The target is an IS110 family transposase from Actinomycetes.

Target sequence: MSETAVTTQVVVLGVDTHQQTHHAAIAATDGRPLADREFPTTTAGYTQLWQWACGFGRVEDAAVESSASYGAGLTRMLTAEGVRVIEVNTPDLPRRYAHGKTDQ

Starting binder sequence: QDLLELEKLDRRARSWFVAATYVFYRAAKEKGKVDLDDIFKKAREFLKNEVGFSDEIIERMSKDIEKNFKEELEEEEEEQ

In silico complex, binder last:
């Protein structure tokens, strides 16, 4: 029970990936939403995302939503950091917004 | 400008959905009772009740993600 530090909570990272930016969400494993933030799709952006996520606790798991393999770089970095990553492949952005684009 | 805000909202919703789905998936695995349809239902409810997304965004976003996510997770469960 007391082996866990107050500031050390286990969190799950969820990321929606795109060509220019990644959007990341952090939730505690007990189901509390903690934060979300956008980062550039670059090596520096992946580092910023990781550092930001670690500020909330221990990142054990990540679900990375990939379109057109945009999530590969982040997945490699997270895996190298020891995170258990599942990649979810989805259609490209234009197809996902086909109806909404015309109504936007 | 409004188009950019709607796109950002949709992308934010997708990030939260995959995070929430995995939270509930972890909990289900711990209990040894994985029902993927129930997990996705909980994730959709999480987005509506805890984060605050509209039903329209959740329904549009979840169709594609659930299909692909379910396929990935079912492959892991079938290894038993």
């Amino acid at each position: 029970m007391s082996e866990t530090a107050v500031t050390t909570q286990v969190v799950v990272l969820g990321v929606d990936t795109h060509q220019q930016t990644h959007h990341a969400a952090i939730a505690a494993t007990d189901g509390r939403p903690l934060a979300d933030r956008e980062f550039p799709t670059t090596t520096a952006g992946y580092t910023q995302l990781w550092q930001w996520a670690c500020g909330f606790g221990r990142v054990e798991d990540a679900a990375v939503e990939s379109s057109a393999s945009y999530g590969a770089g982040l997945t490699r970095m997270l895996t190298a950091e020891g995170v258990r990553v599942i990649e979810v492949n989805t259609p490209d952005l234009p197809r996902r917004y086909a109806h909404g684009k015309t109504d936007q | 400008q409004d188009l950019l805000e709607l796109e950002k909202l949709d992308r934010r919703a997708r990030s939260w959905f995959v995070a929430a789905t995995y939270v509930f998936y972890r909990a289900a695995k711990e209990k040894g009772k994985v029902d993927l349809d129930d997990i996705f239902k909980k994730a959709r409810e999480f987005l509506k009740n805890e984060v605050g997304f509209s039903d329209e965004i959740i329904e549009r976003m979840s169709k594609d993600i659930e299909k692909n996510f379910k396929e990935e997770l079912e492959e892991e469960e079938e290894e038993q």

All structures and outcomes here are computed rather than measured, with each change judged by how a prediction model rates the interface.

The first mutant of the starting binder carries A19V, R26S and L73M. A19 grazes target V12, L13, G14 and A25, R26 meets target T29 and forms salt bridges with target E60 and D61, and L73 rests on target I86. Predicted affinity decreases. The valine presses against target G14 and A25, while S26 and M73 lose hold of the target. Crowding at 19 or the lost charge pairing could be responsible.

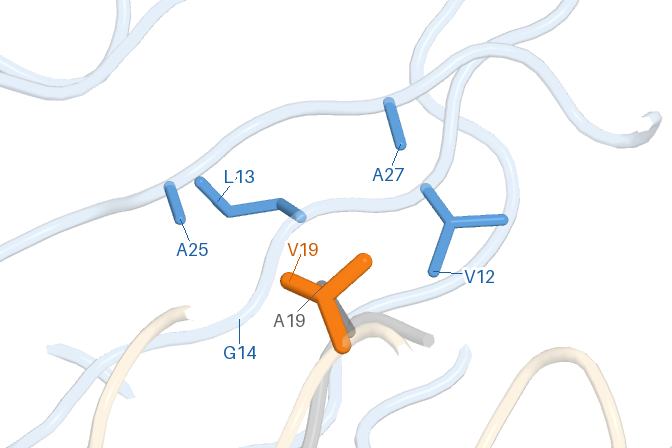
A19V beside target V12, G14 and A25, with the old side chain gray, the new one orange and target residues blue. Only one of the repeated predictions is pictured each time, with dashes for its possible hydrogen bonds; only those that persist from model to model count as bonds in the text.

The next mutant combines E7W, S15L, A19P and I65L. E7 has no lasting contact, S15 lies against target V15, H23 and A24, A19 skims the target's strands, and I65 brushes target V88 and T90. The set is predicted to be severely damaging. No reliable pose emerges. Proline probably disrupts the binder's first helix, and leucine may be too large for position 15.

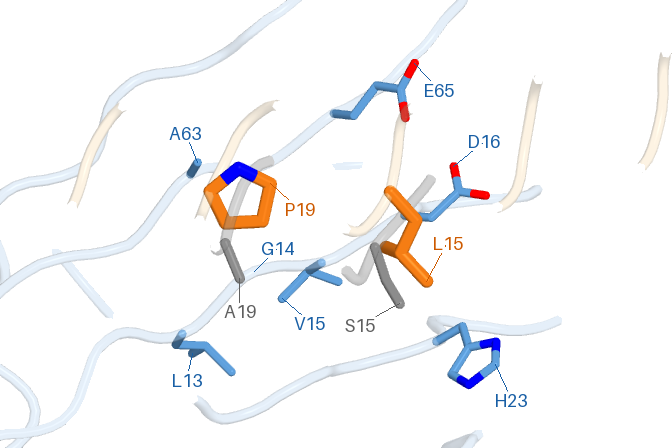
S15L and A19P with target L13, G14, V15 and H23.

V23I, E50L and V51I alter a valine that contacts target V12 and T29, and two second-helix residues that touch target P33, V51 only lightly. They are predicted to be tolerated, and the starting design remains the incumbent. I23 also reaches target A27, and L50 and I51 both lie on target P33. The extra hydrophobic contact brings no net gain, perhaps because binder R11 loses its salt bridge to target E38.

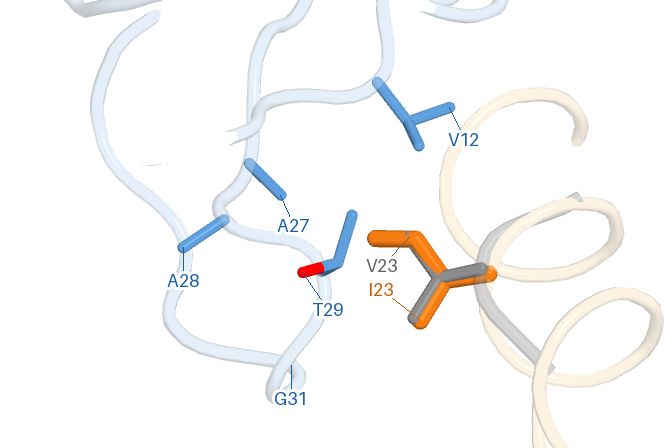
V23I with target V12, A27 and T29.

W16M, V18A and V51L come next. W16 covers target A25, I26, A27, P33, A35 and D36 and hydrogen-bonds to the aspartate, V18 sits on target G14 and A63, and V51 is just within reach of target P33. The modelled interface deteriorates. M16 retains only target A25 and D36, and A18 hardly reaches its partners. Lost coverage of the target's strands probably outweighs the closer contact of L51 with target P33.

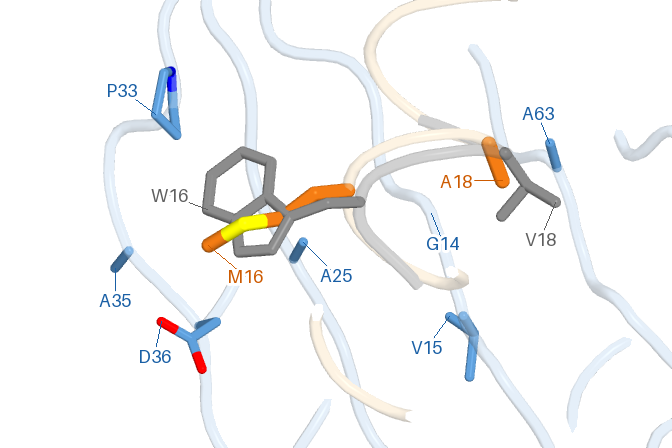
W16M and V18A with target G14, A25, P33, D36 and A63.

In the mutant with L3T, L6Y and Y22F, both leucines are away from the interface, while Y22 lies on target V12, D61 and I86. Predicted affinity is essentially unchanged. F22 keeps those neighbors and adds target A62 and A63, and positions 3 and 6 stay free. The tyrosine hydroxyl therefore seems dispensable.

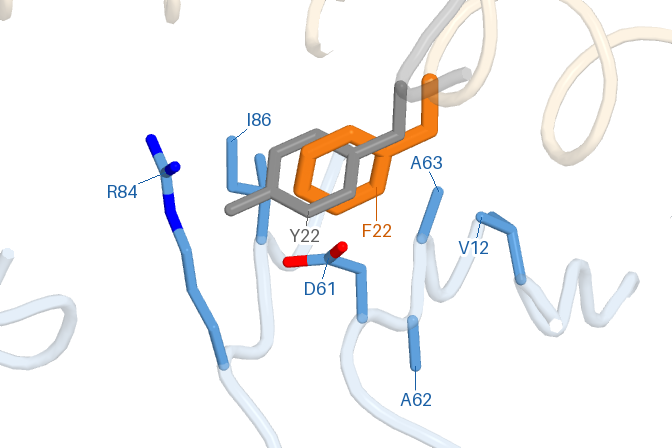
Y22F with target V12, D61, A62, A63 and I86.

R14L, R26E and F69H replace an arginine paired with target D16 and E65, another paired with target E60 and D61, and a phenylalanine resting on target I86 and V88. The calculation disfavors this mutant. The binder shifts: L14 touches target D16 with no charge to offer, E26 leaves the acidic pair, and H69 moves to target P91. Removing positive charge from two acidic patches is a likely cause, though the lost hydrophobic contact may contribute.

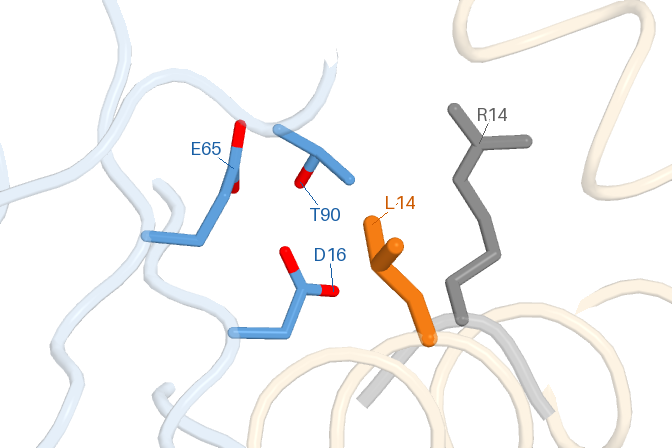
R14L with target D16, E65 and T90, the old binder laid onto the new pose.

R60S, D64P, E72K and L73K all fall in the binder's third helix. R60 makes no lasting contact, D64 grazes target T90, and E72 and L73 lean on target I86. Predicted affinity holds about level. K72 hydrogen-bonds to the backbone of target E87, while K73 only brushes target I86. The new bond may offset the looser packing, or this edge may simply be permissive.

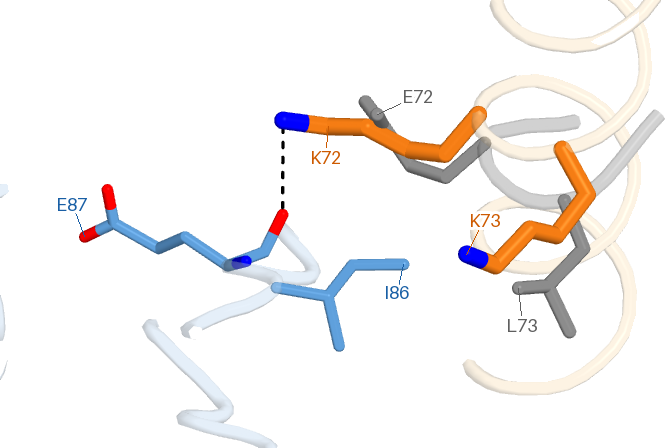
E72K and L73K with target I86 and E87.

Another mutant brings together K8M, A19K and R26Y. K8 is clear of the target, A19 faces target G14 and its neighbors, and R26 pairs with target E60 and D61. Predicted affinity falls sharply. The model cannot place this binder with confidence. A long, charged lysine plausibly fits poorly against the target's strands, and tyrosine cannot replace the salt bridges.

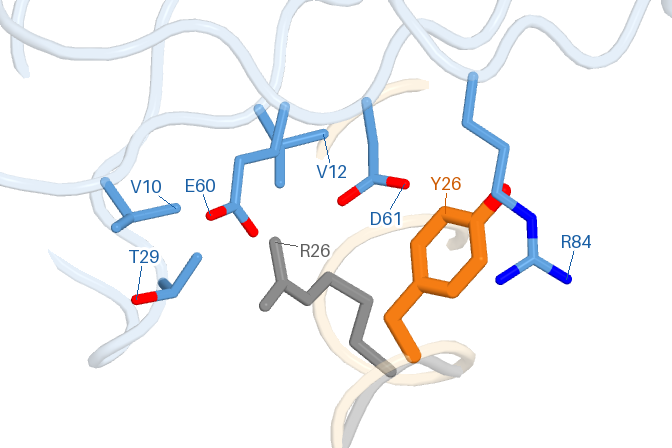
R26Y with target T29, E60, D61 and R84, the variant laid onto the earlier design's pose.

E7Q, A19R and E76D change two glutamates without lasting target contacts, along with the alanine over target G14. The calculation strongly disfavors them. R19 spreads across target V12, L13, G14, I26 and A27, while binder Y22 loses target V12, and binder V23 and R26 lose target T29. Because the other two positions remain off the interface, the arginine is the likeliest cause, apparently wedging its neighbors away.

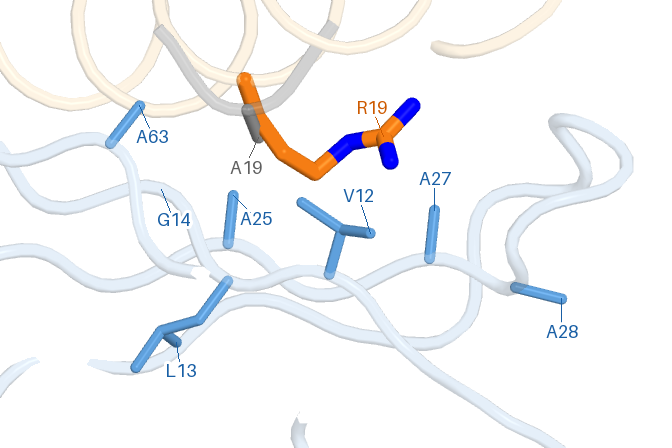
A19R with target V12, L13, G14 and A27.

D10Y, R11Y, R26Y and F46M are tested together. D10 is free, but R11 hydrogen-bonds to target H18 and T21 and pairs with target E38. R26 holds target E60 and D61, and F46 lies on target G31 and P33. Predicted affinity is lower. Y11 keeps only packing with target H18, Y26 turns to hydrogen-bond with target R84, and M46 preserves the old contacts. The arginines' polar interactions are probably the costly loss.

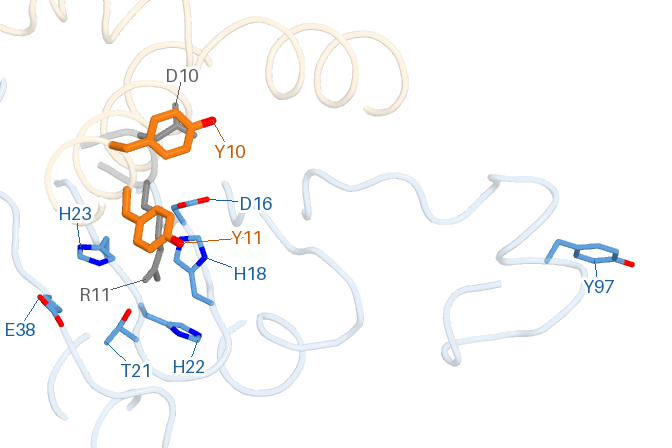
R11Y and D10Y with target D16, H18, T21 and E38.

The following mutant has R12H, A19S, R26L and D64Q. R12 lies on target H23 and forms a salt bridge with target D36, A19 skims the strands, R26 pairs with target E60 and D61, and D64 brushes target T90. The combination is predicted to be damaging. H12 hydrogen-bonds to target D36, S19 bonds to the backbone of target V12 and A25, and L26 merely touches target D61. These neutral contacts apparently fail to make up for the lost salt bridges, including that between binder R14 and target E65.

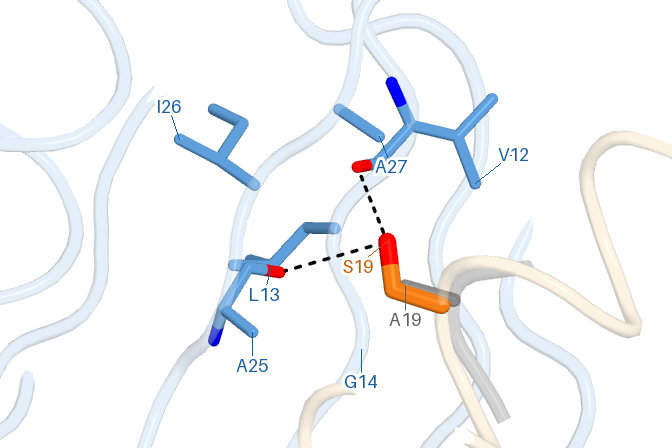
A19S with target V12, G14 and A25.

L3M, V51I, R60Q and D64F affect peripheral residues: L3 and R60 have no steady partner, while V51 and D64 lightly touch target P33 and T90, respectively. The modelled interface neither improves nor deteriorates appreciably. F64 reaches target L93 and I51 settles on target P33, but binder E50 loses that proline and binder F46 loses target G31. The gains and losses may cancel.

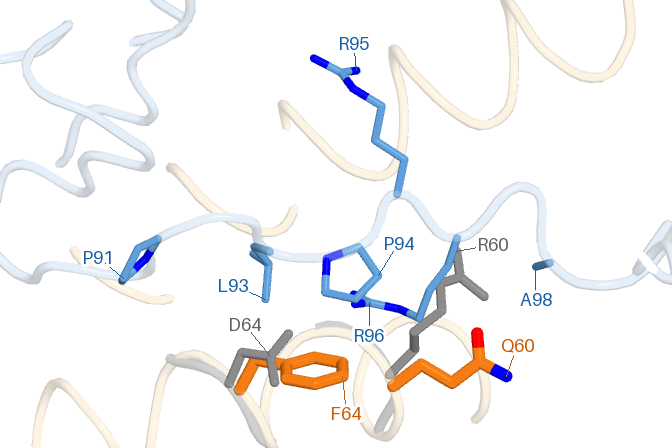
D64F and R60Q with target P91, L93 and A98.

With R11Y, V23Q, E72Y and L73I, the affected contacts are those of R11 with target H18, T21 and E38, V23 with target V12 and T29, and E72 and L73 with target I86. Predicted affinity is much lower. No dependable pose is available to explain it. Losing the arginine's bonds while putting a polar amide against target V12 is one possible reason.

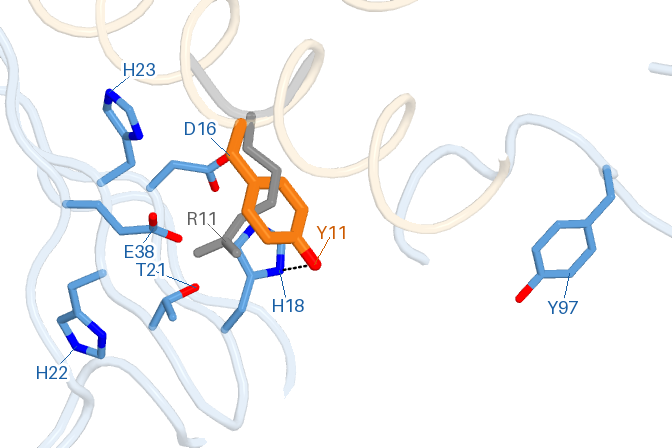
R11Y with target D16, H18, T21 and E38.

S15A, T21L and E50R make up the next mutant. S15 sits against target V15, H23 and A24, the binder's T21 has no lasting contact, and E50 touches target P33. Predicted affinity increases, and this mutant becomes the incumbent with all three substitutions. A15 keeps the serine's contacts, L21 stays off the target, and R50 adds a hydrogen bond to the backbone of target G31. That bond may help, as may the greater helix propensity of alanine and leucine, but no substitution is tested alone.

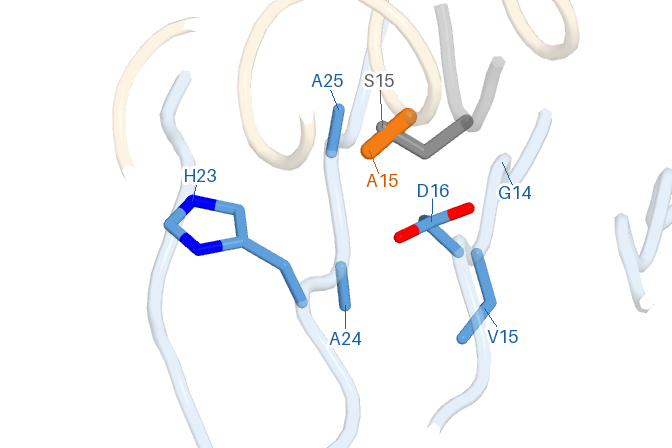
S15A with target V15, H23 and A24.

On that background come W16Y, V23L, D64E and E72A. W16 spans target A25, I26, P33, A35 and D36, hydrogen-bonding to the last. V23 now touches only target V12, D64 is free, and E72 rests on target I86. The modelled interface improves, so all four are carried into a new incumbent. Y16 keeps a hydrogen bond to target D36 and adds one to the backbone of target A35. L23 reaches both target V12 and T29, E64 grazes target T90 and P91, and A72 still meets target I86. The added bond and longer aliphatic side chain plausibly help, even though binder R26 gives up its salt bridge to target E60.

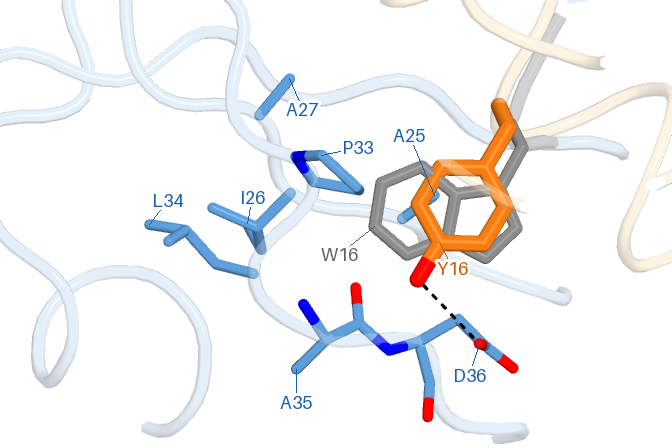
W16Y with target A25, P33, A35 and D36.

Y22W, F24L, V51A and N68A follow. Y22 covers target D61, A62, A63 and I86, F24 is off the interface, V51 touches target P33, and N68 hydrogen-bonds to the backbone of target N89. They are predicted to be tolerated, without displacing the incumbent. W22 keeps the tyrosine's contacts and bonds to the backbone of target A62 and R84, while A68 trades its hydrogen bond for contact with target T90. Position 22 appears to accept a range of aromatic rings.

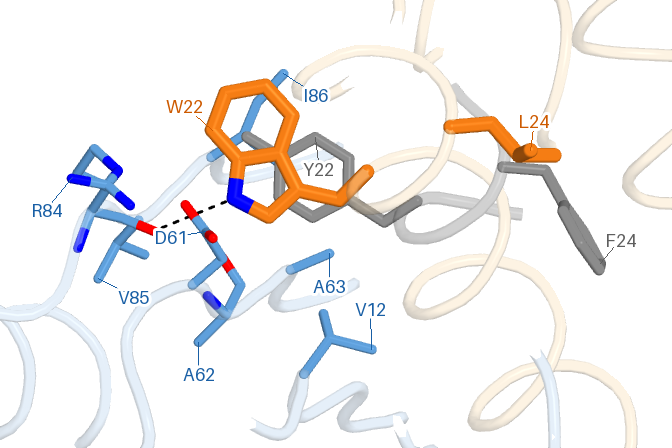
Y22W and F24L with target D61, A62, R84 and I86.

A15L, A19I and F46H replace the alanine on target H23 and A24, the alanine over target G14, and the phenylalanine on target A27, G31 and P33. The modelled interface deteriorates badly. L15 and I19 touch more of the target's strands than the alanines do, yet binder R11 loses contacts with target D16 and H18. H46 keeps only target G31, now with a backbone hydrogen bond. The added bulk probably stops the first helix from seating closely.

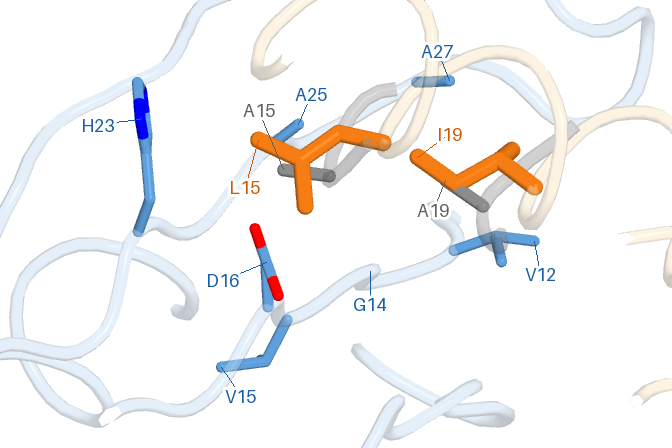
A15L and A19I with target V12, G14, V15, H23 and A25.

In R12T, V18S and L23F, the outgoing arginine contacts target H23 and pairs with target D36, the valine lies on target G14 and A63, and the leucine meets target V12 and T29. Predicted affinity is lower than the incumbent's. T12 touches target D36 without a salt bridge and S18 makes only glancing contact, whereas F23 keeps the leucine's partners. The two smaller residues are therefore the likelier cause.

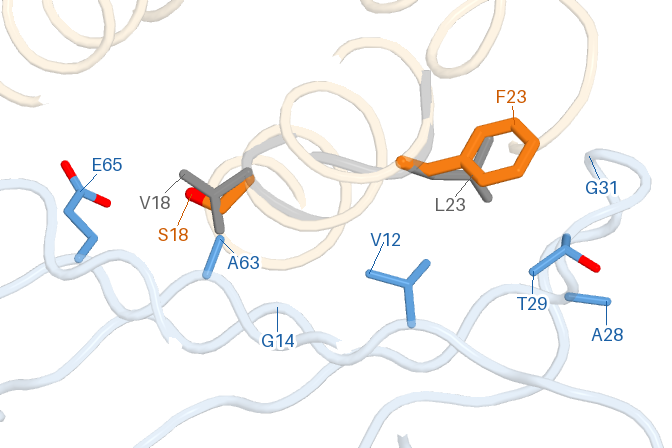
L23F and V18S with target V12, G14, T29 and A63.

I65M, L73N and E76N change the third helix, where I65 grazes target E65 and V88, and L73 and E76 both rest on target I86. This mutant is heavily disfavored by the calculation. The binder shifts, M65 lies against target E65, neither asparagine holds the target, and binder R14 loses its salt bridge to target E65. Since lysine is tolerated at 73 in an earlier mutant, polarity alone is an unlikely explanation. Asparagine's short reach and low helix propensity may matter more.

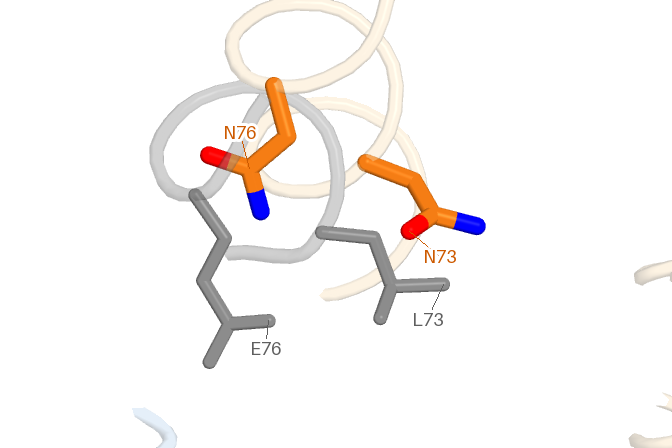
L73N and E76N, with the old binder laid onto the new pose and no target residue close enough to be drawn.

The best design overall is the incumbent carrying S15A, W16Y, T21L, V23L, E50R, D64E and E72A. It has a confidently modelled interface and a higher predicted affinity than the starting binder.

Final binder sequence: QDLLELEKLDRRARAYFVAALYLFYRAAKEKGKVDLDDIFKKAREFLKNRVGFSDEIIERMSKEIEKNFKEALEEEEEEQ

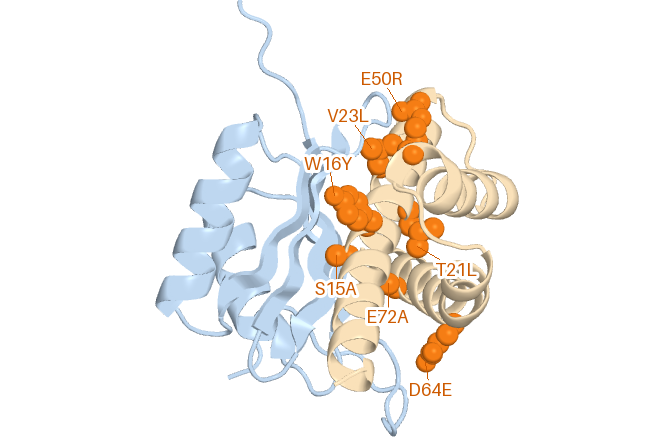
The whole final complex, with the target pale blue, the binder pale orange and side chains that differ from the start as orange spheres.

The predictions favor a binder whose first helix lies close against the target's strands, although each positional preference is inferred from substitutions made in groups. Alanine suits binder positions 15 and 19, which face the stretch around target G14 and A25. Every mutant with leucine at 15, or any replacement at 19, fares worse, even when it makes more contacts.

Around these small residues, the calculation favors valine at 18 over target G14 and A63, an aromatic ring at 22 by target A63 and I86, and a hydrophobic residue such as leucine at 23 against target V12. Position 16 suits an aromatic that can hydrogen-bond to target D36, with tyrosine also reaching the backbone of target A35.

Arginines match the target's acidic borders: binder R11 serves target D16, H18 and T21, R12 pairs with target D36, R14 with target E65, and R26 with target D61. Every mutant that replaces one of them has lower predicted affinity.

The other helices provide support. Binder F46 and R50 hold the target loop at G31 and P33, while F69, A72, L73 and E76 cover target I86. Binder positions 3, 6, 51, 60 and 64 accept varied residues. The predictions argue against adding bulk at 15 or 19, shrinking 18, removing the first helix's interface arginines, or placing asparagines together at 73 and 76.